# An antibody Fv against the strands and loops of BLIP

A glutamine stands on a strand in the middle of this site, offering a hydrogen-bonding amide among small polar and hydrophobic neighbours. It belongs to the target, a beta-lactamase inhibitor (BLIP) from Gallaecimonas, shown here as what may be a single domain.

Target sequence: MKRWILPFALMAALAGCSKVTLENYDKLSVGMKKADVEALLGKADSCGDAVLKAQSCQWKSGDKTITVQFLGDTVAVYSRAGF

Starting antibody Fv: VH: EVKLEESGGGLVQPGGSMKLSCAASGFTFSEFFMDWVRQSPEKGLEWVAEIDTKSENYAIHYAESVKGRFTVSRDDSKSSVYLQMNSLRAEDTGIYYCSGAIFAYWGQGTLVTVSA VL: QVVLTQSPGIMSASPGEKVTITCSASSSVYIIYWFQQKPGTSPKLWIYSTKYLVSGVPARFRGSGSGTSYSLTISRMEAEDAATYYCQQIGEDSVTFGGGTKLEIK

Modelled complex:
């Protein structure tokens, strides 16, 4: 029976290909659509509850964090930490 | 870069009228509700009015202290929001800011002085 | 109408001290923001949605709270942190600000 084990090198390569980078952060803008943020950064690692159409989501890689607050599907504010 | 620029402030007598403007750039203005906030030494920061987007039927909300005297409006084709102030009182004196993107960005403010 | 009460109104702190500013709401609130303002400038968004720091805000700042009780904490006061801090609630049909806390350096 073959076990599906991702090689450690593949796991490290995926981690080394993280889209949580200063270059990608600098491409964010107010008014950008959530779909375009996800195209840039990948799927969010977590999102809070939507309240009054406002929702904050986070993308993390190690100690690096990008946070984006959306109004509906539109970027209102974004920030970074750990870079 | 997001920029908000208020204008139209100045000196006015009690009972007078004044119209403030705020020009926005650097974001998709039509996608966000816009607000007016004022500040005075006596009262600190005081929210004044909000106007929502076209998709929310331009819903409007006012602080009780200005209801019936002030009118907020917007022109999406000019990326601008306006505040018409009538029946002005001394307590309306302050710096008036416009704010956008869920209060993330503020202009420099425009001073309104209501004095006899 | 939601009333936000900030405490204290004015305080002083020495460099390195922990600072806590509180914001108490008369009823449960939807969204809490914190602003920093220095004389001659417009307010700056400092903390959004209770706990997220705006970029450039030093990591010594922390926001926390739920329901009717919220706080801004500075783990180690620095001279540049001297400013007035405002909490804000954003509701469905109204927005209110706290009265502000003037934080001075000793």
């Amino acid at each position: 029976m073959k076990r599906w084990i991702l090689p450690f090198a593949l796991m490290a390569a995926l981690a080394g290909c993280s889209k949580v980078t200063l270059e990608n952060y600098d491409k964010l803008s107010v008014g950008m659509k959530k779909a375009d943020v996800e195209a840039l950064l990948g799927k969010a690692d977590s999102c809070g509850d939507a309240v009054l159409k406002a929702q904050s989501c986070q993308w993390k890689s190690g100690d690096k964090t990008i946070t984006v607050q959306f109004l509906g599907d539109t970027v209102a504010v974004y920030s970074r930490a750990g870079f | 870069e997001v920029k908000l620029e208020e204008s139209g402030g100045g000196l006015v007598q009690p009972g007078g009228s004044m119209k403030l403007s705020c020009a926005a750039s650097g974001f998709t203005f039509s996608e966000f509700f816009m607000d007016w906030v004022r500040q005075s030494p006596e009262k600190g920061l005081e929210w004044v009015a909000e106007i929502d987007t076209k998709s929310e039927n331009y819903a409007i909300h006012y602080a009780e202290s200005v209801k019936g005297r002030f009118t907020v409006s917007r022109d999406d084709s000019k990326s601008s929001v306006y505040l018409q102030m009538n029946s002005l009182r001394a307590e309306d004196t302050g710096i008036y800011y416009c704010s956008g993107a869920i209060f993330a960005y503020w202009g420099q403010g425009t001073l309104v002085t209501v004095s006899a | 109408q939601v009333v936000l009460t900030q405490s204290p109104g004015i305080m002083s702190a020495s460099p390195g001290e922990k600072v806590t500013i509180t914001c108490s709401a008369s009823s449960s609130v939807y969204i809490i923001y914190w602003f920093q303002q220095k004389p001659g400038t417009s307010p700056k968004l400092w903390i959004y949605s209770t706990k997220y720091l705006v970029s450039g805000v030093p990591a010594r700042f922390r926001g926390s709270g739920s329901g009717t009780s919220y706080s801004l904490t500075i783990s180690r006061m620095e001279a540049e942190d001297a400013a007035t801090y405002y909490c804000q609630q954003i509701g469905e049909d109204s927005v209110t600000f706290g009265g502000g806390t003037k934080l001075e350096i000793k």

All structures and binding outcomes here come from computational prediction, and none is measured in an assay. Binder residues carry HC or LC for the heavy or light chain, and unprefixed residues belong to the target. Numbering is sequential along each chain. Each round mutates the best design so far, the parent, and is compared with it.

## The strand face and its flanks

Round 1. With HC Y105E/LC Y52L introduced, predicted affinity falls sharply. In the parent, HC Tyr105 of CDR-H3 rests against Val30, and LC Tyr52 of CDR-L2 lies across Ser56, Gln58 and Thr67. Both replacements only graze those partners. Glutamate is a poor match for valine, and leucine covers less strand surface than a ring, but the pairing hides which costs more.

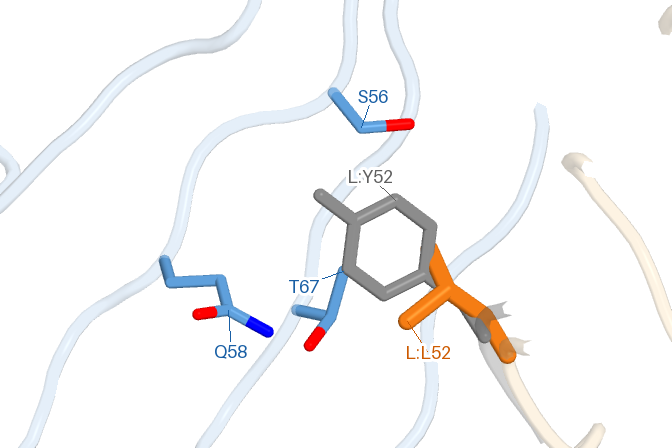
LC Y52L beside Ser56, Gln58 and Thr67, with the old side chain gray, the new one orange and the target's residues blue. These views use one predicted model apiece and draw its polar contacts as dashes; the discussion ignores those that don't recur across predictions.

Round 2. Once LC Y48I is introduced, the modelled interaction weakens greatly. This framework tyrosine lies against Thr67, Val77 and the central glutamine, Gln69, and hydrogen-bonds to Ser79. Isoleucine has neither its flat ring nor its hydroxyl, and the complex can no longer be placed reliably.

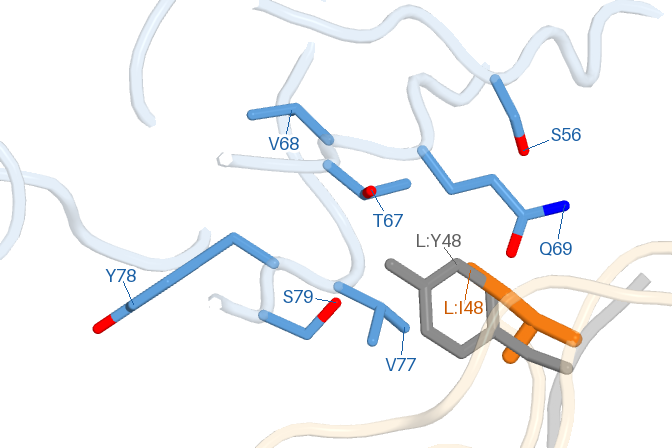
LC Y48I with the target's Thr67, Gln69, Val77 and Ser79.

Round 3. The predicted verdict on HC F33M is worse binding. The CDR-H1 phenylalanine leans on Leu71, whereas methionine only brushes Lys53. HC Ala101 and HC Ile102 also lose Ala76, despite new contacts from HC Tyr105 and LC Ile31. A rigid ring may help seat the neighbouring CDR-H3.

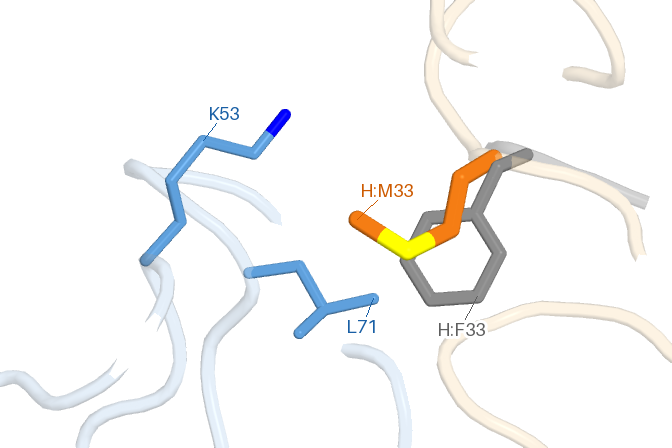
HC F33M with the target's Lys53 and Leu71.

Round 4. With LC S55V, predicted affinity holds about steady, so the parent stays. The CDR-L2 serine touches Ser79 and hydrogen-bonds to Tyr25 and the backbone of Arg80. Valine hardly reaches any of them, which suggests that these bonds add little over what water could provide.

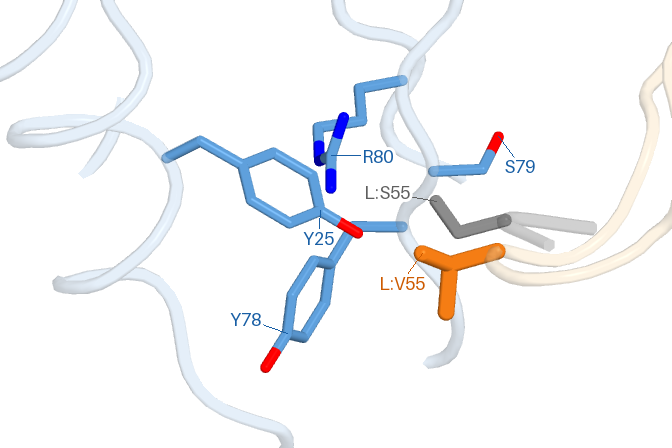
LC S55V with the target's Tyr25, Ser79 and Arg80.

Round 5. Once LC Y52L/S55A is introduced, the modelled interaction weakens. LC Leu52 keeps Thr67 but gives up Ser56 and Gln58, while LC Ala55 keeps Ser79 without the hydrogen bonds. Since valine is tolerated at LC 55, the missing ring is the likelier cause, though neither mutation is tested alone.

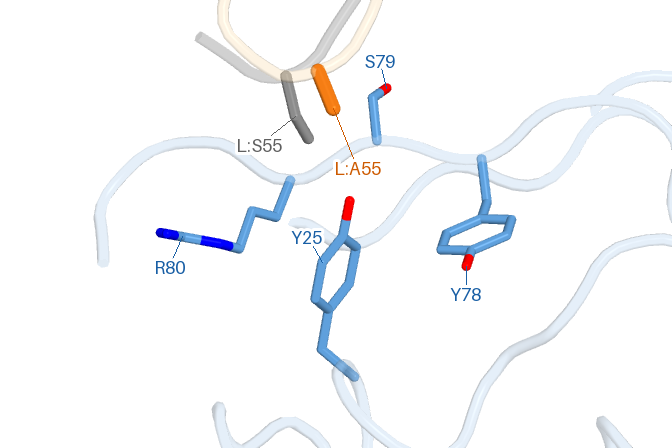
LC S55A with the target's Tyr25, Ser79 and Arg80.

## The heavy-chain loops and the neighbouring framework

Round 6. The predicted verdict on HC T28S is little change, and the parent is kept. The CDR-H1 threonine only skims Gly31, and serine similarly skims Val30 and Gly31. HC Val2 loses Val30 at no evident cost. Removing a methyl group this far out seems unimportant.

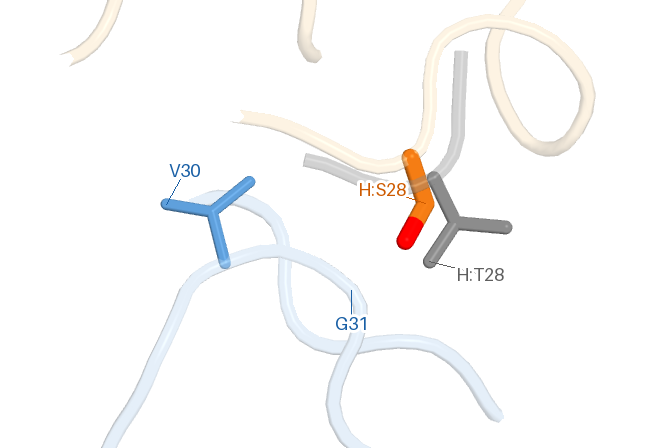
HC T28S with the target's Val30 and Gly31.

Round 7. With LC Y48L, predicted affinity drops steeply. As with isoleucine, no dependable arrangement of the complex emerges. Hydrophobicity alone is evidently insufficient here: the position probably needs tyrosine's broad face over Thr67, Gln69 and Val77, its bond to Ser79, or both.

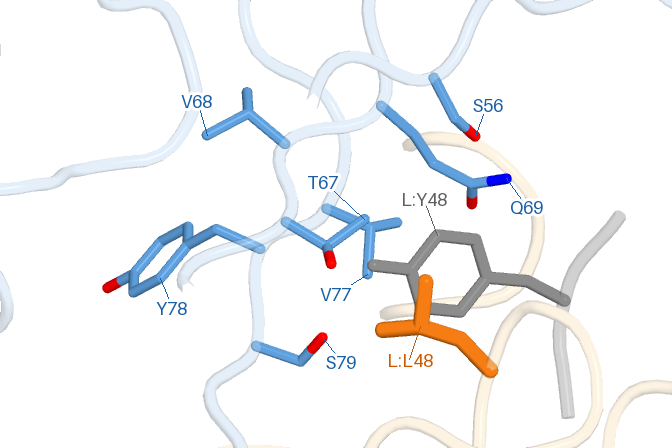
LC Y48L with the target's Thr67, Gln69, Val77 and Ser79.

Round 8. Once HC F33L is introduced, the modelled interaction weakens. Leucine loses Leu71 and finds no lasting partner, and HC Ile102 again leaves Ala76. The resemblance to the methionine result suggests that an aromatic ring fills this space better than an aliphatic chain.

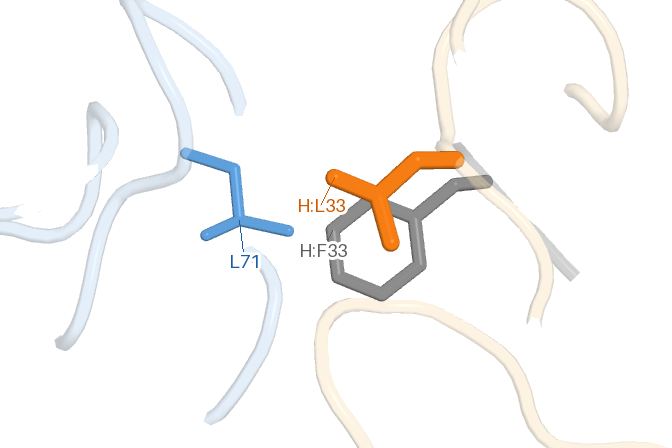
HC F33L with the target's Leu71.

Round 9. The predicted verdict on HC E31K/I102A is worse binding. HC Glu31 in CDR-H1 forms a salt bridge with Lys33, and the swap puts two positive charges close together. In CDR-H3, HC Ala102 keeps Leu71 but loses the isoleucine's contact with Ala76. HC Val2 and HC Phe27 also leave Val30. Repulsion or lost packing could each be responsible.

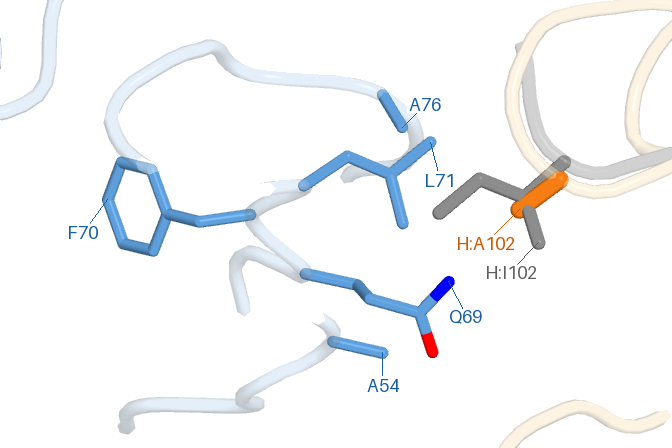
HC I102A with the target's Gln69, Leu71 and Ala76.

Round 10. With HC F33Y/K54E, predicted affinity rises, and this design becomes the parent. HC Tyr33 keeps the ring against Leu71. HC 54, in CDR-H2, has no stable target contact as either lysine or glutamate. A more negative loop might suit the target's Lys53, but the contacts do not explain the gain, and neither mutation can take the credit alone.

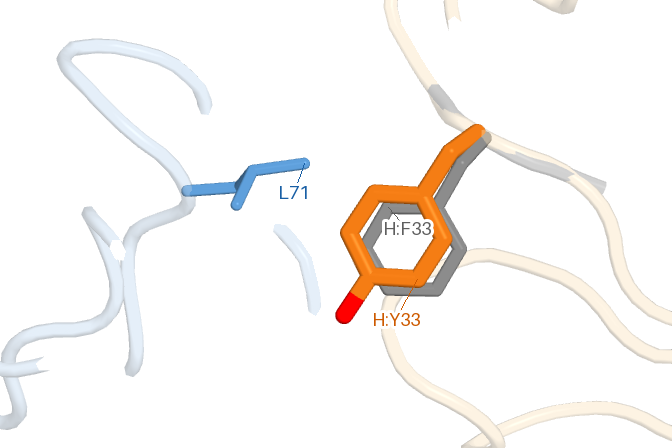
HC F33Y with the target's Leu71.

Round 11. Once HC I102T is introduced, the modelled interaction weakens. In this parent the isoleucine sits against Gln69, Leu71 and Ala76. Threonine scarcely meets them, and HC Phe32 loses Leu71 too. The smaller, more polar side chain probably underfills this largely hydrophobic patch, as alanine may in round 9.

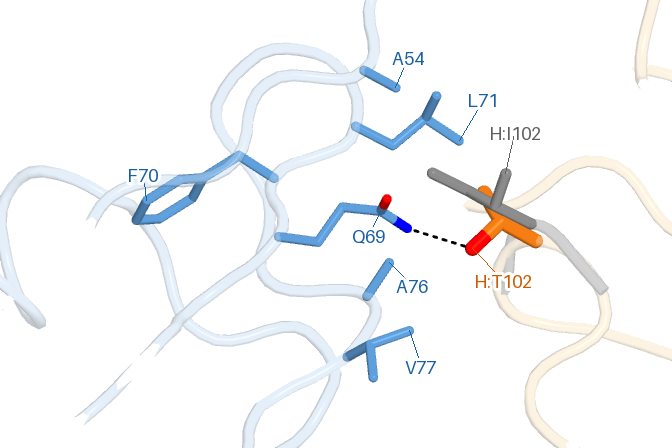
HC I102T with the target's Gln69, Leu71 and Ala76.

Round 12. The predicted verdict on HC E31K alone is roughly unchanged binding, so glutamate stays. The salt bridge to Lys33 disappears, while contact with Thr74 survives. The bridge therefore seems dispensable, which points toward HC I102A as the trouble in round 9, although the parents differ.

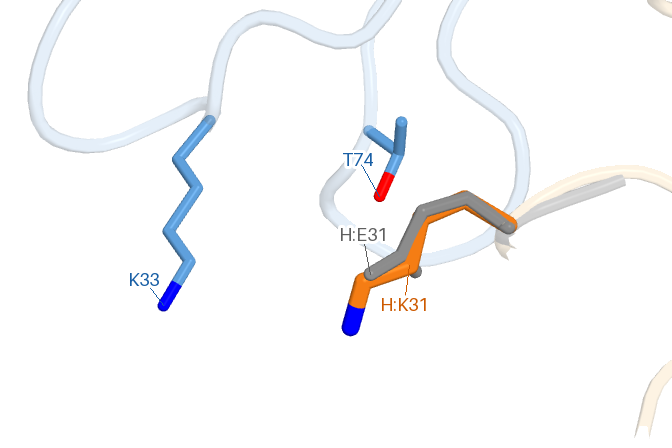
HC E31K with the target's Lys33 and Thr74.

## Around Val30 and the rim of the site

Round 13. With HC T28Q/Y105W, predicted affinity falls sharply. HC Gln28 now presses on Gly31, and HC Trp105 still meets Val30. Elsewhere, HC Val2 loses Val30, LC Tyr30 loses Leu52, and LC Ser55 slips off Ser79. Two larger side chains near one target loop may shift the whole binder.

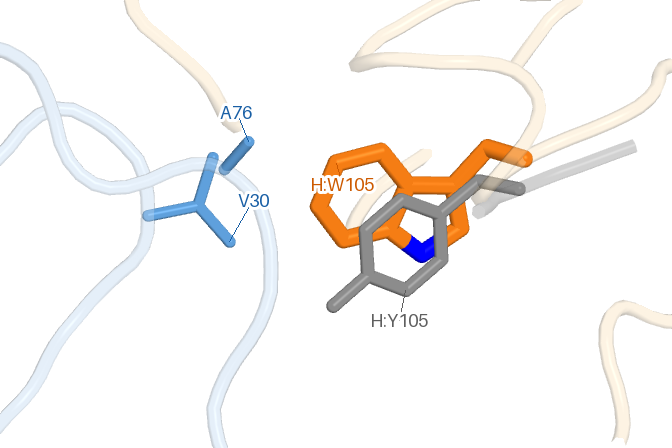
HC Y105W with the target's Val30 and Ala76.

Round 14. Once LC L53F is introduced, the modelled interaction weakens greatly. This CDR-L2 position keeps its backbone hydrogen bond to Ser79, and the new ring adds contact with Ala81. The contacts do not explain the loss, though the extra bulk might strain the loop.

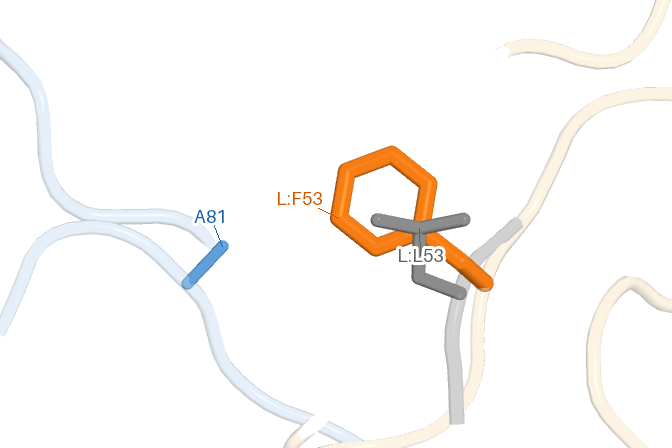
LC L53F with the target's Ala81.

Round 15. The predicted verdict on HC A101V is improved binding, making this the new parent. The CDR-H3 alanine touches only Ala76, while valine reaches Val30 as well. Its added methyl groups plausibly fill a hydrophobic gap, outweighing the contacts lost between HC Glu31 and Thr74 and between HC Phe32 and Val75.

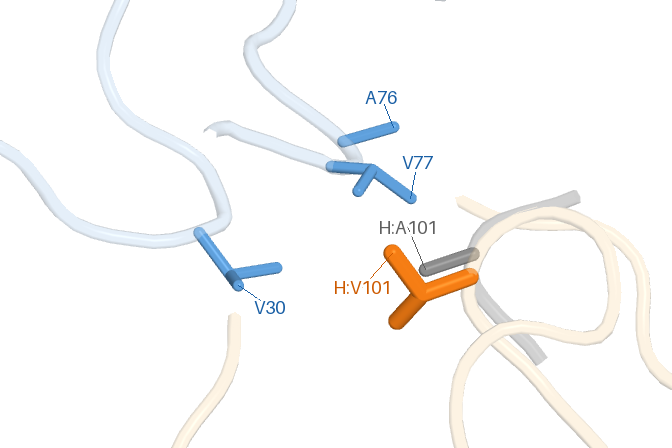
HC A101V with the target's Val30, Ala76 and Val77.

Round 16. With HC F32L/LC S49R, predicted affinity drops steeply. In the parent, HC Phe32 of CDR-H1 nestles among Val30, Gly31, Leu71, Thr74 and Ala76, and LC Ser49 of CDR-L2 hydrogen-bonds to Gln69. The mutant's placement on the target is uncertain. Leucine may leave a hollow, arginine may crowd the strands, or both.

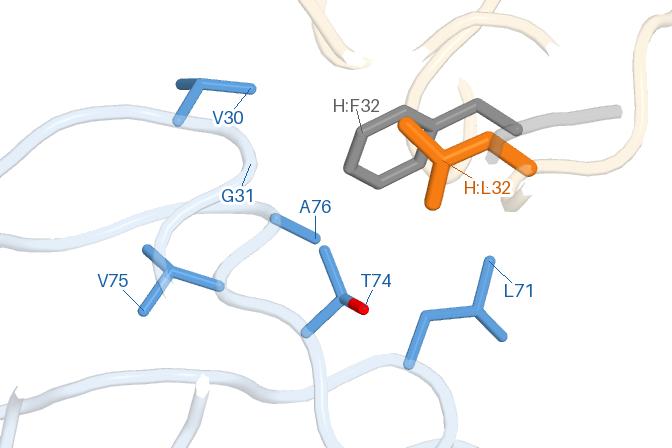
HC F32L with the target's Val30, Gly31, Leu71, Thr74 and Ala76.

Round 17. Once HC Y105W is introduced alone, the modelled interaction persists much as before, so tyrosine stays. Tryptophan gives up steady contact with Val30, and CDR-L1 loosens at Leu52, while new contacts form with Thr67, Gln69 and Val77. The loss in round 13 may thus reflect HC T28Q or the combination, but HC Val101 now changes the context.

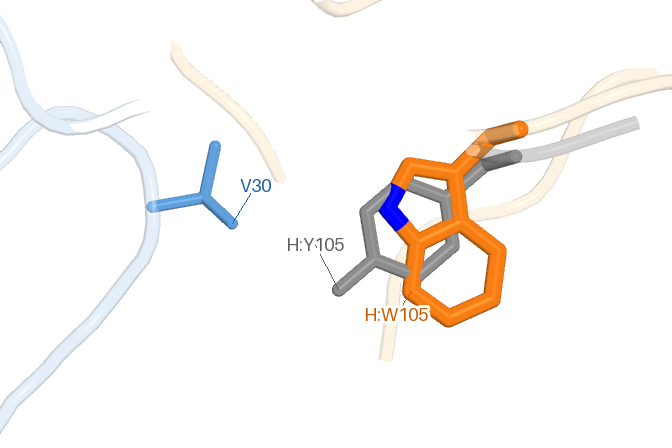
HC Y105W with the target's Val30.

Round 18. The predicted verdict on LC I31Y is improved binding, and the mutation is kept. The CDR-L1 isoleucine touches Leu52, whereas tyrosine lies against Val51 and hydrogen-bonds to the backbone of Asp49. Its length and hydroxyl probably suit this loop's mix of hydrophobic side chains and exposed backbone. LC Ser49 also gains a bond to Ser56, while LC Tyr30 loses Leu52 and LC Ser55 loses Tyr25.

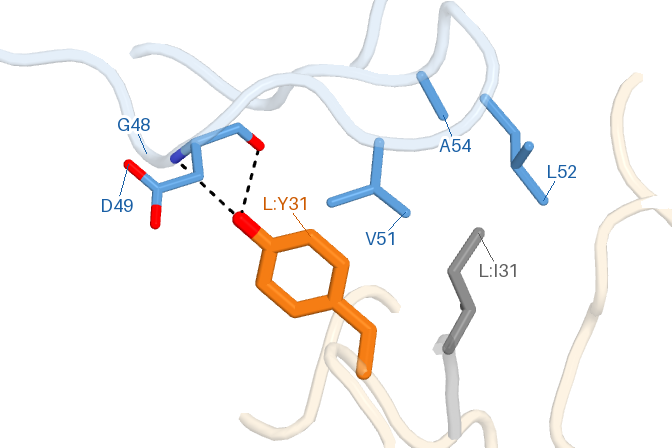
LC I31Y with the target's Asp49, Val51 and Leu52.

## What this target wants from a binder

The best design carries HC F33Y/K54E/A101V and LC I31Y. It is predicted to bind far better than the starting Fv, with a confidently modelled interface.

Final sequence: VH: EVKLEESGGGLVQPGGSMKLSCAASGFTFSEFYMDWVRQSPEKGLEWVAEIDTESENYAIHYAESVKGRFTVSRDDSKSSVYLQMNSLRAEDTGIYYCSGVIFAYWGQGTLVTVSA VL: QVVLTQSPGIMSASPGEKVTITCSASSSVYYIYWFQQKPGTSPKLWIYSTKYLVSGVPARFRGSGSGTSYSLTISRMEAEDAATYYCQQIGEDSVTFGGGTKLEIK

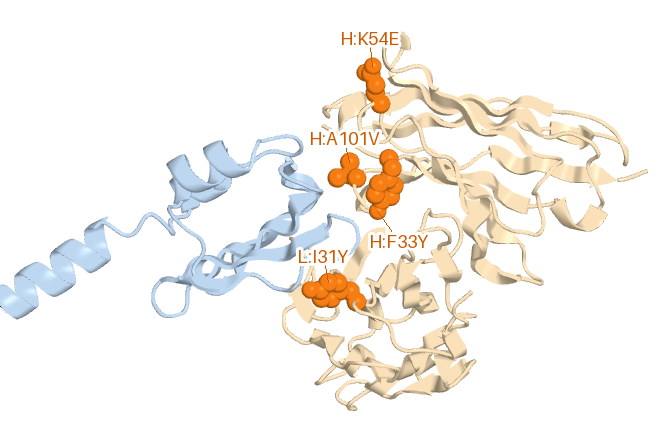
The whole final complex, with the target pale blue, the binder pale orange and side chains that differ from the start as orange spheres.

The predictions favor aromatic cover over the strands. The clearest case is tyrosine at LC 48, spanning Thr67, Gln69 and Val77 and bonding to Ser79. Tyrosine at LC 52 also appears useful, although it is only changed in pairs. Beside the target's Asp49 and Val51, they favor tyrosine at LC 31.

On the hydrophobic patch of Val30, Leu71 and Ala76, they favor a ring at HC 33, valine at HC 101 and isoleucine at HC 102. HC Phe32 and the small, polar LC Ser49 are prudent to keep, though their separate contributions are unresolved.

The predictions disfavor aliphatic replacements at LC 48 and HC 33, a small polar residue at HC 102, phenylalanine at LC 53, and enlarging HC 28 and HC 105 together. The salt bridge at HC 31 and the hydrogen bonds at LC 55 appear expendable. Overall, they favor a close fit of rings and branched side chains, with hydrogen bonds where those side chains already rest on the target.